# Side-chain replacements in a minibinder against a clostridial YkoF domain protein

The binder covered a patch of β-strands and neighbouring loops on the thiamin/hydroxymethyl pyrimidine-binding YkoF putative domain-containing protein from Clostridia. The strands offered tyrosine and valine side chains for hydrophobic packing, while the loops carried both positive and negative charges.

Target sequence, possibly one domain of the protein: MLACEVALYPLGTAHYARIIKEALAAMPAGKVELEVGSRSTVIRGEDDEVWKAVRLLFGVAVKSGDAVMVLKVSNRCGCR

Starting binder, 71 residues: SPERLSLAERFRRYHRRNMAELRAELREARRRGGSRAGRREAREIVAAMRRRRRDAPVILRFLERIDRARQ

In silico complex, binder last:
């Protein structure tokens, strides 16, 4: 079980909220817990599912230009 | 033009714009701040601003290294 905080810095044309919305639409339902904040998103769940979600999010982010992603990851997920 | 800017320069422009947007969002949330939702939103915005200020110099150093490697 992992917890990951993602801070995304999209340098292209898309805004943070649009990237998150598109990534959420592409994610399989029920695989991870998501807490979407103003400029960060916390992802919690099984290890492989968290890494898949992070990879998907970055993939969406770079579709509209260059991006920087900052990750904080812990094996103490804070899950229910 | 923006197309000719280095990654670090593009990030500095993004960061300045993003901080201005967050300040405006914070002012709006505080105008609504008589409610629990408004106060929670304001705290989340302040946290976002703190994270971005803390991370910006680290990100700039990283992007400057990338810019140099591409020369």
């Amino acid at each position: 079980m992992l917890a990951c905080e993602v801070a995304l810095y999209p340098l292209g044309t898309a805004h943070y909220a649009r990237i998150i919305k598109e990534a959420l639409a592409a994610m399989p339902a029920g695989k991870v817990e998501l807490e979407v904040g103003s400029r960060s998103t916390v992802i919690r769940g099984e290890d492989d599912e968290v890494w898949k979600a992070v990879r998907l999010l970055f993939g969406v982010a770079v579709k509209s230009g260059d991006a920087v992603m900052v990750l904080k990851v812990s094996n103490r997920c804070g899950c229910r | 033009s923006p197309e000719r800017l280095s990654l670090a320069e593009r990030f500095r422009r993004y960061h300045r714009r993003n901080m201005a947007e967050l300040r405006a969002e914070l002012r709006e949330a505080r105008r609504r701040g008589g409610s629990r939702a408004g106060r929670r939103e304001a705290r989340e915005i302040v946290a976002a601003m703190r994270r971005r200020r803390r991370d910006a110099p680290v990100i700039l150093r990283f992007l400057e290294r990338i810019d140099r490697a591409r020369q």

In the binder's first helix, Phe11 and Tyr14 lay against target Tyr9 and Leu11, while Asn18, Glu21, Leu22 and Glu25 gathered around target Arg39. The second helix ran from target Ser38 across Tyr9 to Val68 and Val70. All structures and binding effects described here, however plausible, were computed and not measured. Each mutant was built on and compared with the current lead, the best design up to that point.

Mutant 1. Putting D55N into the binder raised its predicted affinity. Asp55, on the second helix, had only grazed target Tyr9 and Val70, whereas Asn55 formed a hydrogen bond with Tyr9. Binder Arg51 lost its hydrogen bond to target Ser40. A neutral amide probably suited this largely hydrophobic spot better than a carboxylate, which is costly to shield from water. This mutant became the current lead.

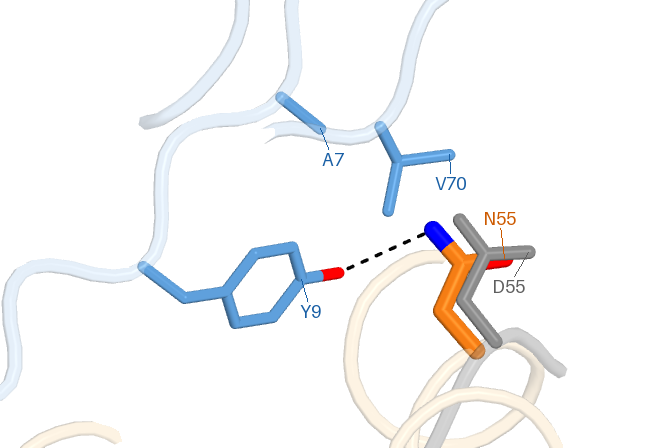
D55N beside target Ala7, Tyr9 and Val70, with the old side chain gray, the new one orange and target residues blue. Dashes in these pictures mark polar contacts in a single prediction; the discussion ignores those that don't recur across predictions.

Mutant 2. Assessed with F11H/N18Q/I59M, the binder was predicted to underperform the current lead by a wide margin. Phe11 had packed against target Tyr9 and Leu11, Asn18 had hydrogen-bonded to Arg39, and Ile59 had covered Tyr9, Val68 and Val70. The mutant could not be placed reliably, so its contacts were unknown. Disturbed hydrophobic packing was a plausible cause, but no single replacement could be blamed, and none was kept.

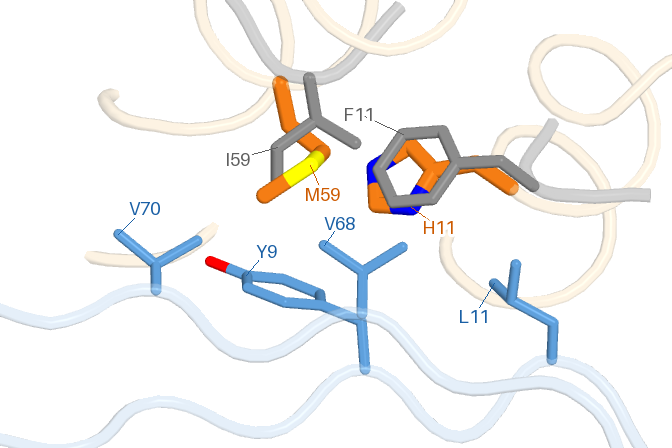
I59M and F11H with target Tyr9, Leu11, Val68 and Val70.

Mutant 3. By the model's reckoning, the F11Y variant was a far weaker binder than the current lead. No dependable bound structure emerged. Tyrosine adds only a hydroxyl to phenylalanine, which suggested that the ring's seat against target Tyr9 and Leu11 had little tolerance for extra length or polarity. Phe11 stayed.

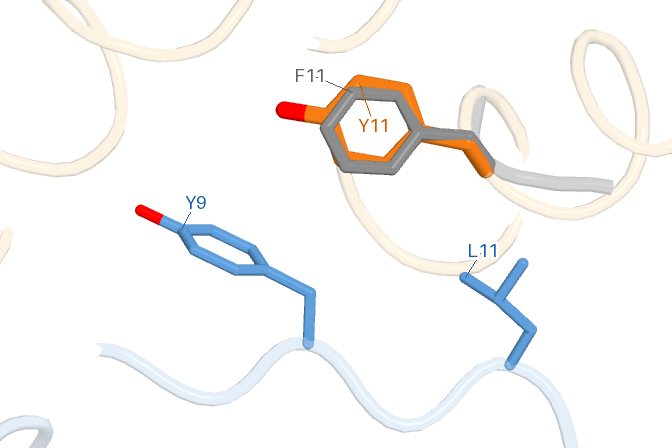
F11Y next to target Tyr9 and Leu11.

Mutant 4. With R10Y, interaction with the target was predicted to be strongly disfavoured. Arg10, on the first helix, had rested against target Asp66 and formed a salt bridge with it, but the mutant's position on the target was uncertain. The replacement both removed a charge and put a rigid ring in place of a flexible chain, and this result alone could not separate those effects. It was discarded.

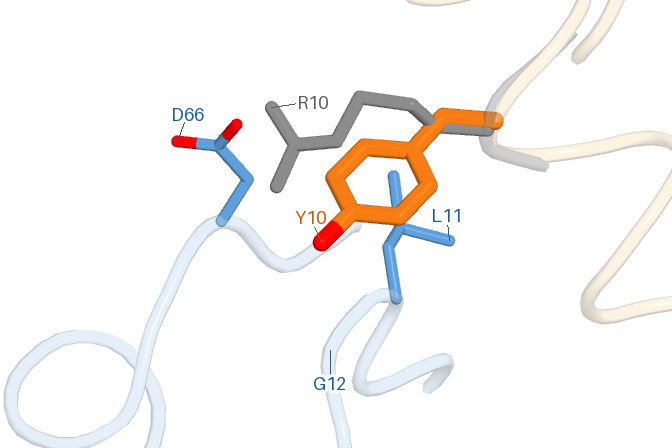
R10Y near target Leu11, Gly12 and Asp66.

Mutant 5. In this model, E21S/E25H/A48H appeared to leave the binder much worse at binding the target. Glu21 and Glu25 had formed salt bridges with target Arg39, while Ala48, on the second helix, had sat against Ser38 and Arg39. There was no trustworthy complex to inspect. Losing the acids, crowding the loop with histidine, or both could have been responsible. The current lead stood.

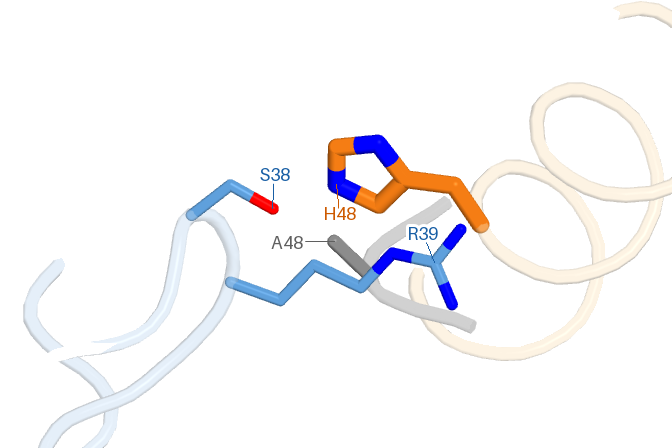
A48H beside target Ser38 and Arg39.

Mutant 6. When I45L went into the binder, predicted affinity held about level. Isoleucine and leucine alike only brushed target Ser38 from the second helix. Rearranging a hydrocarbon side chain presumably offered nothing new to a small polar neighbour, and the replacement was not carried forward.

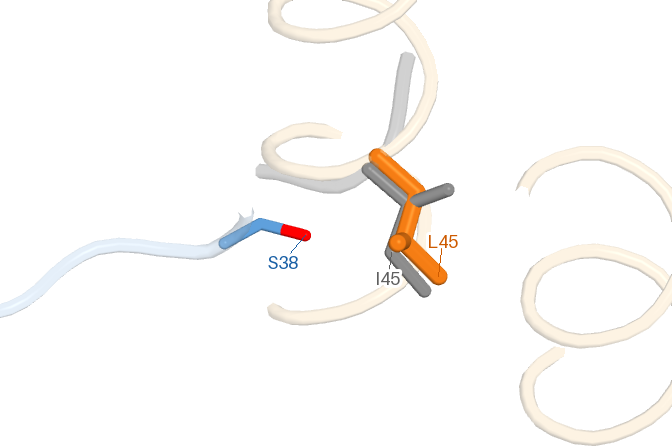
I45L near target Ser38.

Mutant 7. Assessed with E44A, the binder performed much like the current lead in the prediction. Glu44, on the second helix, had made only glancing contact with target Ser38, as did Ala44. The acid therefore seemed to contribute little at this edge of the interface. The current lead was unchanged.

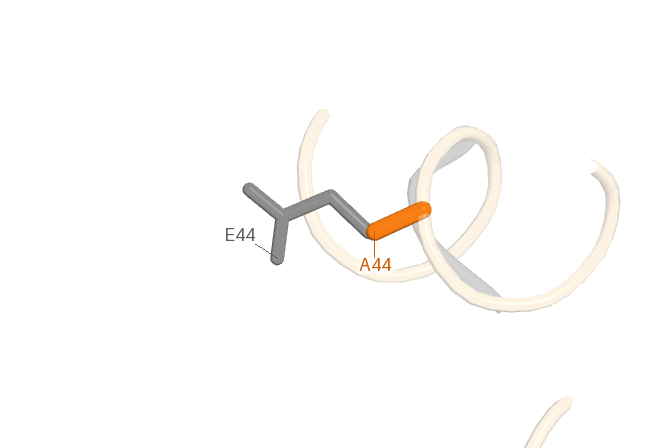
E44A, with no target residue close enough to be drawn.

Mutant 8. The model rated the R10D variant about as good a binder as the current lead. The salt bridge to target Asp66 gave way to neighbouring negative charges, while binder Arg54 no longer sat near the positive target Lys72. That relief may have offset a penalty, or the bridge may have been worth little. Either way, lost charge now looked a less likely explanation for R10Y than the aromatic ring. Arg10 was retained.

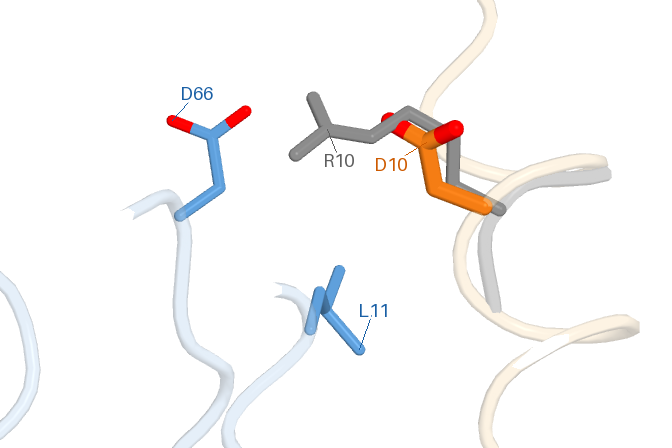
R10D with target Leu11 and Asp66.

Mutant 9. With R52M, interaction with the target was predicted to be favoured. Arg52, on the second helix, had hydrogen-bonded to the backbone of target Leu8 and Arg39 and leaned on Tyr9 and Arg39. Met52 kept only the packing against Tyr9. Elsewhere, binder Arg51 settled against target Ser40 and regained its hydrogen bond there, and binder Asn55 came to rest on target Val70. In the starting design Arg52 had held its positive charge close to that of Arg39, so a neutral, flexible side chain may have eased repulsion and let the helix seat better. This mutant became the current lead.

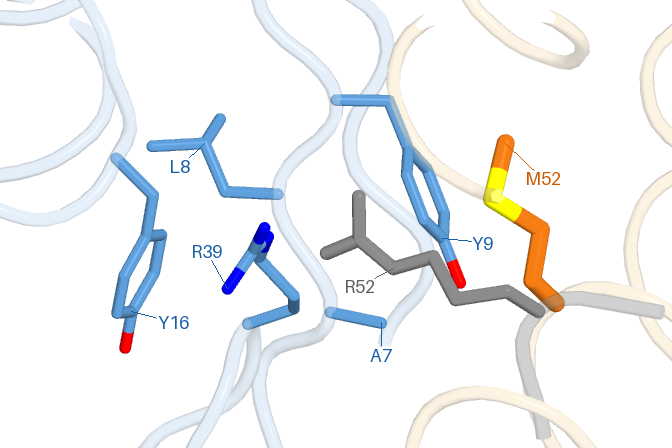
R52M among target Ala7, Leu8, Tyr9, Tyr16 and Arg39.

Mutant 10. As modelled, L22W/A48H/N55F left the binder far worse at binding the target. Leu22 and Ala48 had both touched target Arg39, and Asn55 had engaged Tyr9 and Val70. All the new side chains were larger, so crowding was a reasonable guess, but without a reliable bound arrangement it could not be located. The set was dropped.

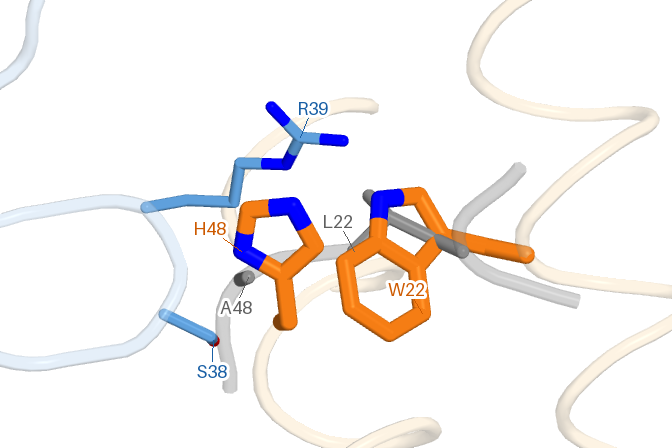
A48H and L22W around target Ser38 and Arg39.

Mutant 11. Putting A48E/R51F/L63I into the binder made predicted affinity fall steeply. Ala48 had fitted against target Ser38 and Arg39, Arg51 had hydrogen-bonded to Ser40 and the Ser38 backbone, and Leu63 had lain on Val68. The new contacts could not be established, and the mutant was set aside. Every mutant that enlarged Ala48 had fared badly, hinting at a tight space, although each carried other replacements too.

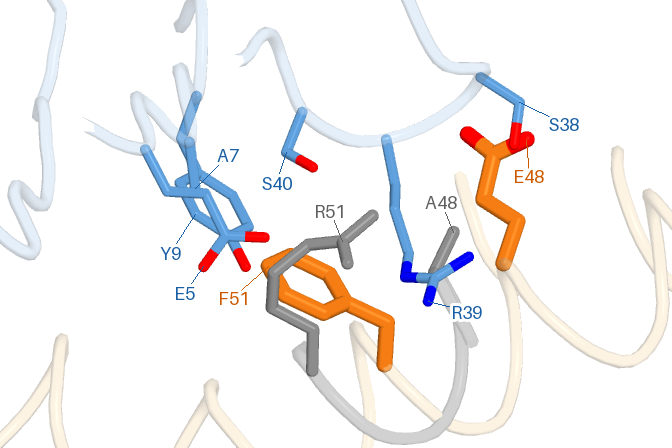
R51F and A48E with target Glu5, Tyr9, Ser38, Arg39 and Ser40.

Mutant 12. Assessed with I45H/R54Q/V58L, the binder was predicted to outperform the current lead. Where Ile45 had scarcely reached target Ser38, His45 packed against it and made a hydrogen bond. Gln54 had no lasting target contact but removed a positive charge near target Lys72, and neither valine nor leucine at position 58 engaged the target consistently. The new polar contact and reduced repulsion were both plausible contributors, though neither was tested alone. All three second-helix replacements passed into the current lead.

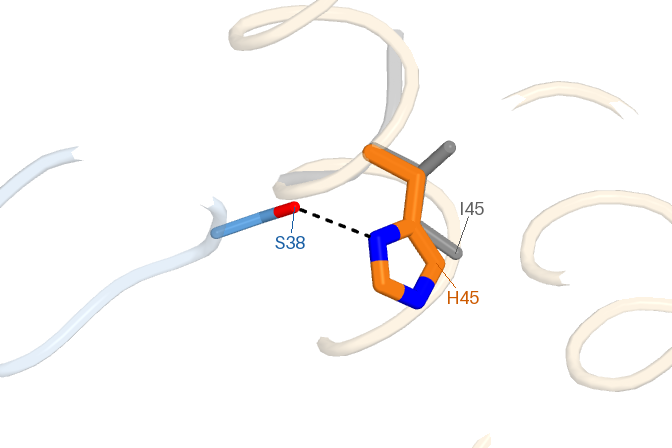
I45H beside target Ser38.

Mutant 13. By the model's reckoning, the N18Q/V46E/N55H variant bound about as well as the current lead. Gln18 preserved the hydrogen bond to target Arg39, and position 46 had no persistent target contact before or after. His55 kept the hydrogen bond to target Tyr9 and the contact with Val70, and both it and binder Phe11 gained packing against Tyr9. The added contacts brought no net benefit, possibly because opposing effects cancelled. The set was not adopted.

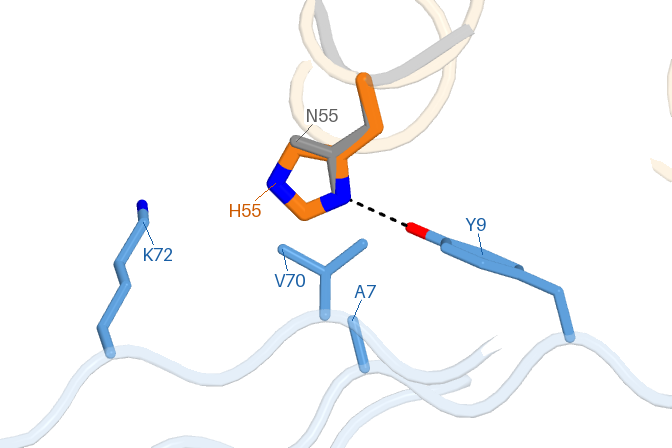
N55H with target Ala7, Tyr9, Val70 and Lys72.

Mutant 14. With N18Q alone, interaction with the target was predicted to be disfavoured. Gln18 still hydrogen-bonded to target Arg39, and binder Phe11 again gained packing against target Tyr9, so the contacts did not explain the decline. The longer amide may have been harder to hold in position, a cost that V46E or N55H perhaps masked in the previous mutant. Asn18 stayed.

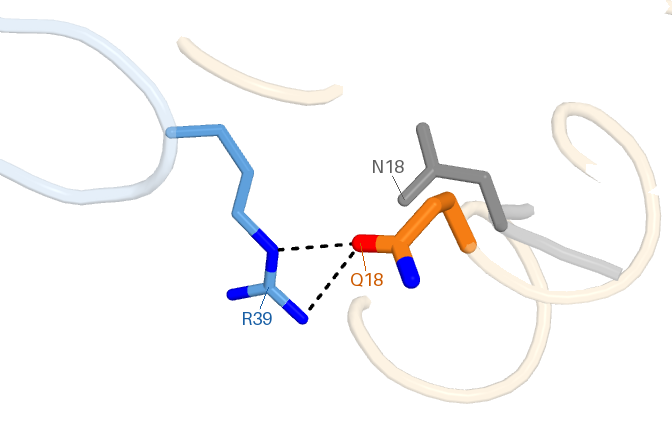
N18Q next to target Arg39.

Mutant 15. In this model, R10K appeared to leave the binder no better or worse at binding the target. Lys10 maintained the salt bridge to target Asp66 and lay against Leu11, where arginine had lain against Asp66 itself. With arginine, lysine and aspartate all tolerated, this position seemed to accept either charge more readily than tyrosine's bulky ring. The current lead kept Arg10.

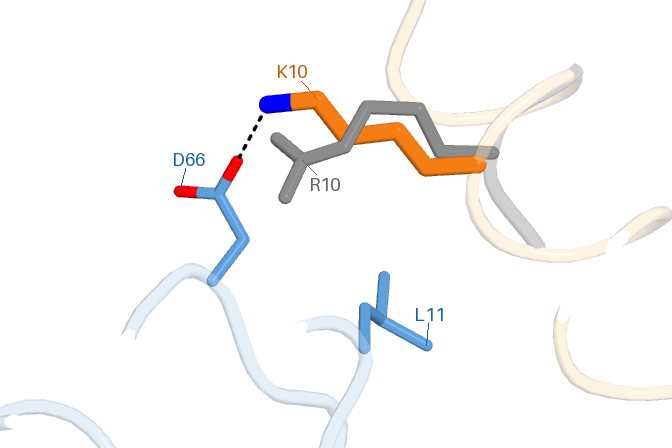
R10K near target Leu11 and Asp66.

Mutant 16. When N55F went into the binder, predicted affinity held roughly steady. Phe55 gave up the hydrogen bond to target Tyr9 and packed against Tyr9, Val70 and Lys72. Packing could apparently stand in for that bond, so the earlier gain from D55N may have owed much to removing the charge. The result also pointed toward L22W, A48H or the combination as the trouble in mutant 10. Asn55 was retained.

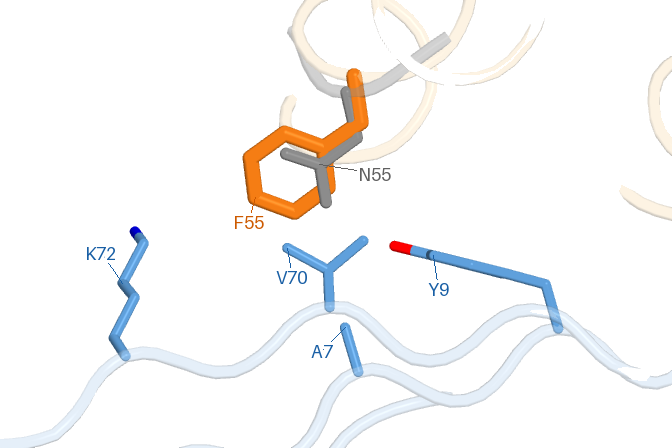
N55F beside target Ala7, Tyr9, Val70 and Lys72.

The best design overall was mutant 12, which carried I45H/R52M/R54Q/D55N/V58L relative to the start. It was predicted to bind far better than the starting design, and its interface was modelled with confidence.

Final sequence: SPERLSLAERFRRYHRRNMAELRAELREARRRGGSRAGRREAREHVAAMRRMRQNAPLILRFLERIDRARQ

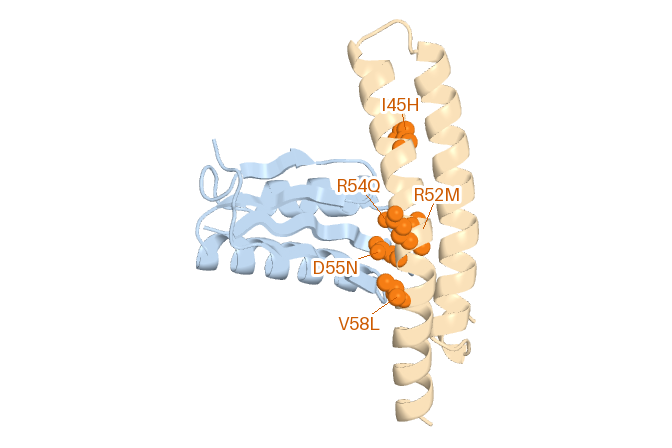
The whole final complex, with the target pale blue, the binder pale orange and the side chains that differ from the start as orange spheres.

Taken together, the predictions favoured hydrophobic cover for target Tyr9, Pro10, Leu11, Val68 and Val70, supplied by binder Phe11, Tyr14, Met52, Ile59 and Leu63. They preferred methionine to arginine at position 52, and a neutral side chain at 55, where an amide or an aromatic ring served similarly. Around target Arg39, the favoured design kept the acids Glu21 and Glu25, the short amide Asn18, the aliphatic Leu22 and the small Ala48, while its His45 and Arg51 provided hydrogen bonds at target Ser38 and Ser40. Several of these positions were changed only in groups, and Tyr14 never, so their individual importance remained an inference.

The predictions argued against tyrosine at binder position 10 or 11 and against glutamine alone at 18. Less directly, they discouraged enlarging Ala48 or Leu22, removing the acids that met target Arg39, and placing positive charge beside target Arg39 or Lys72.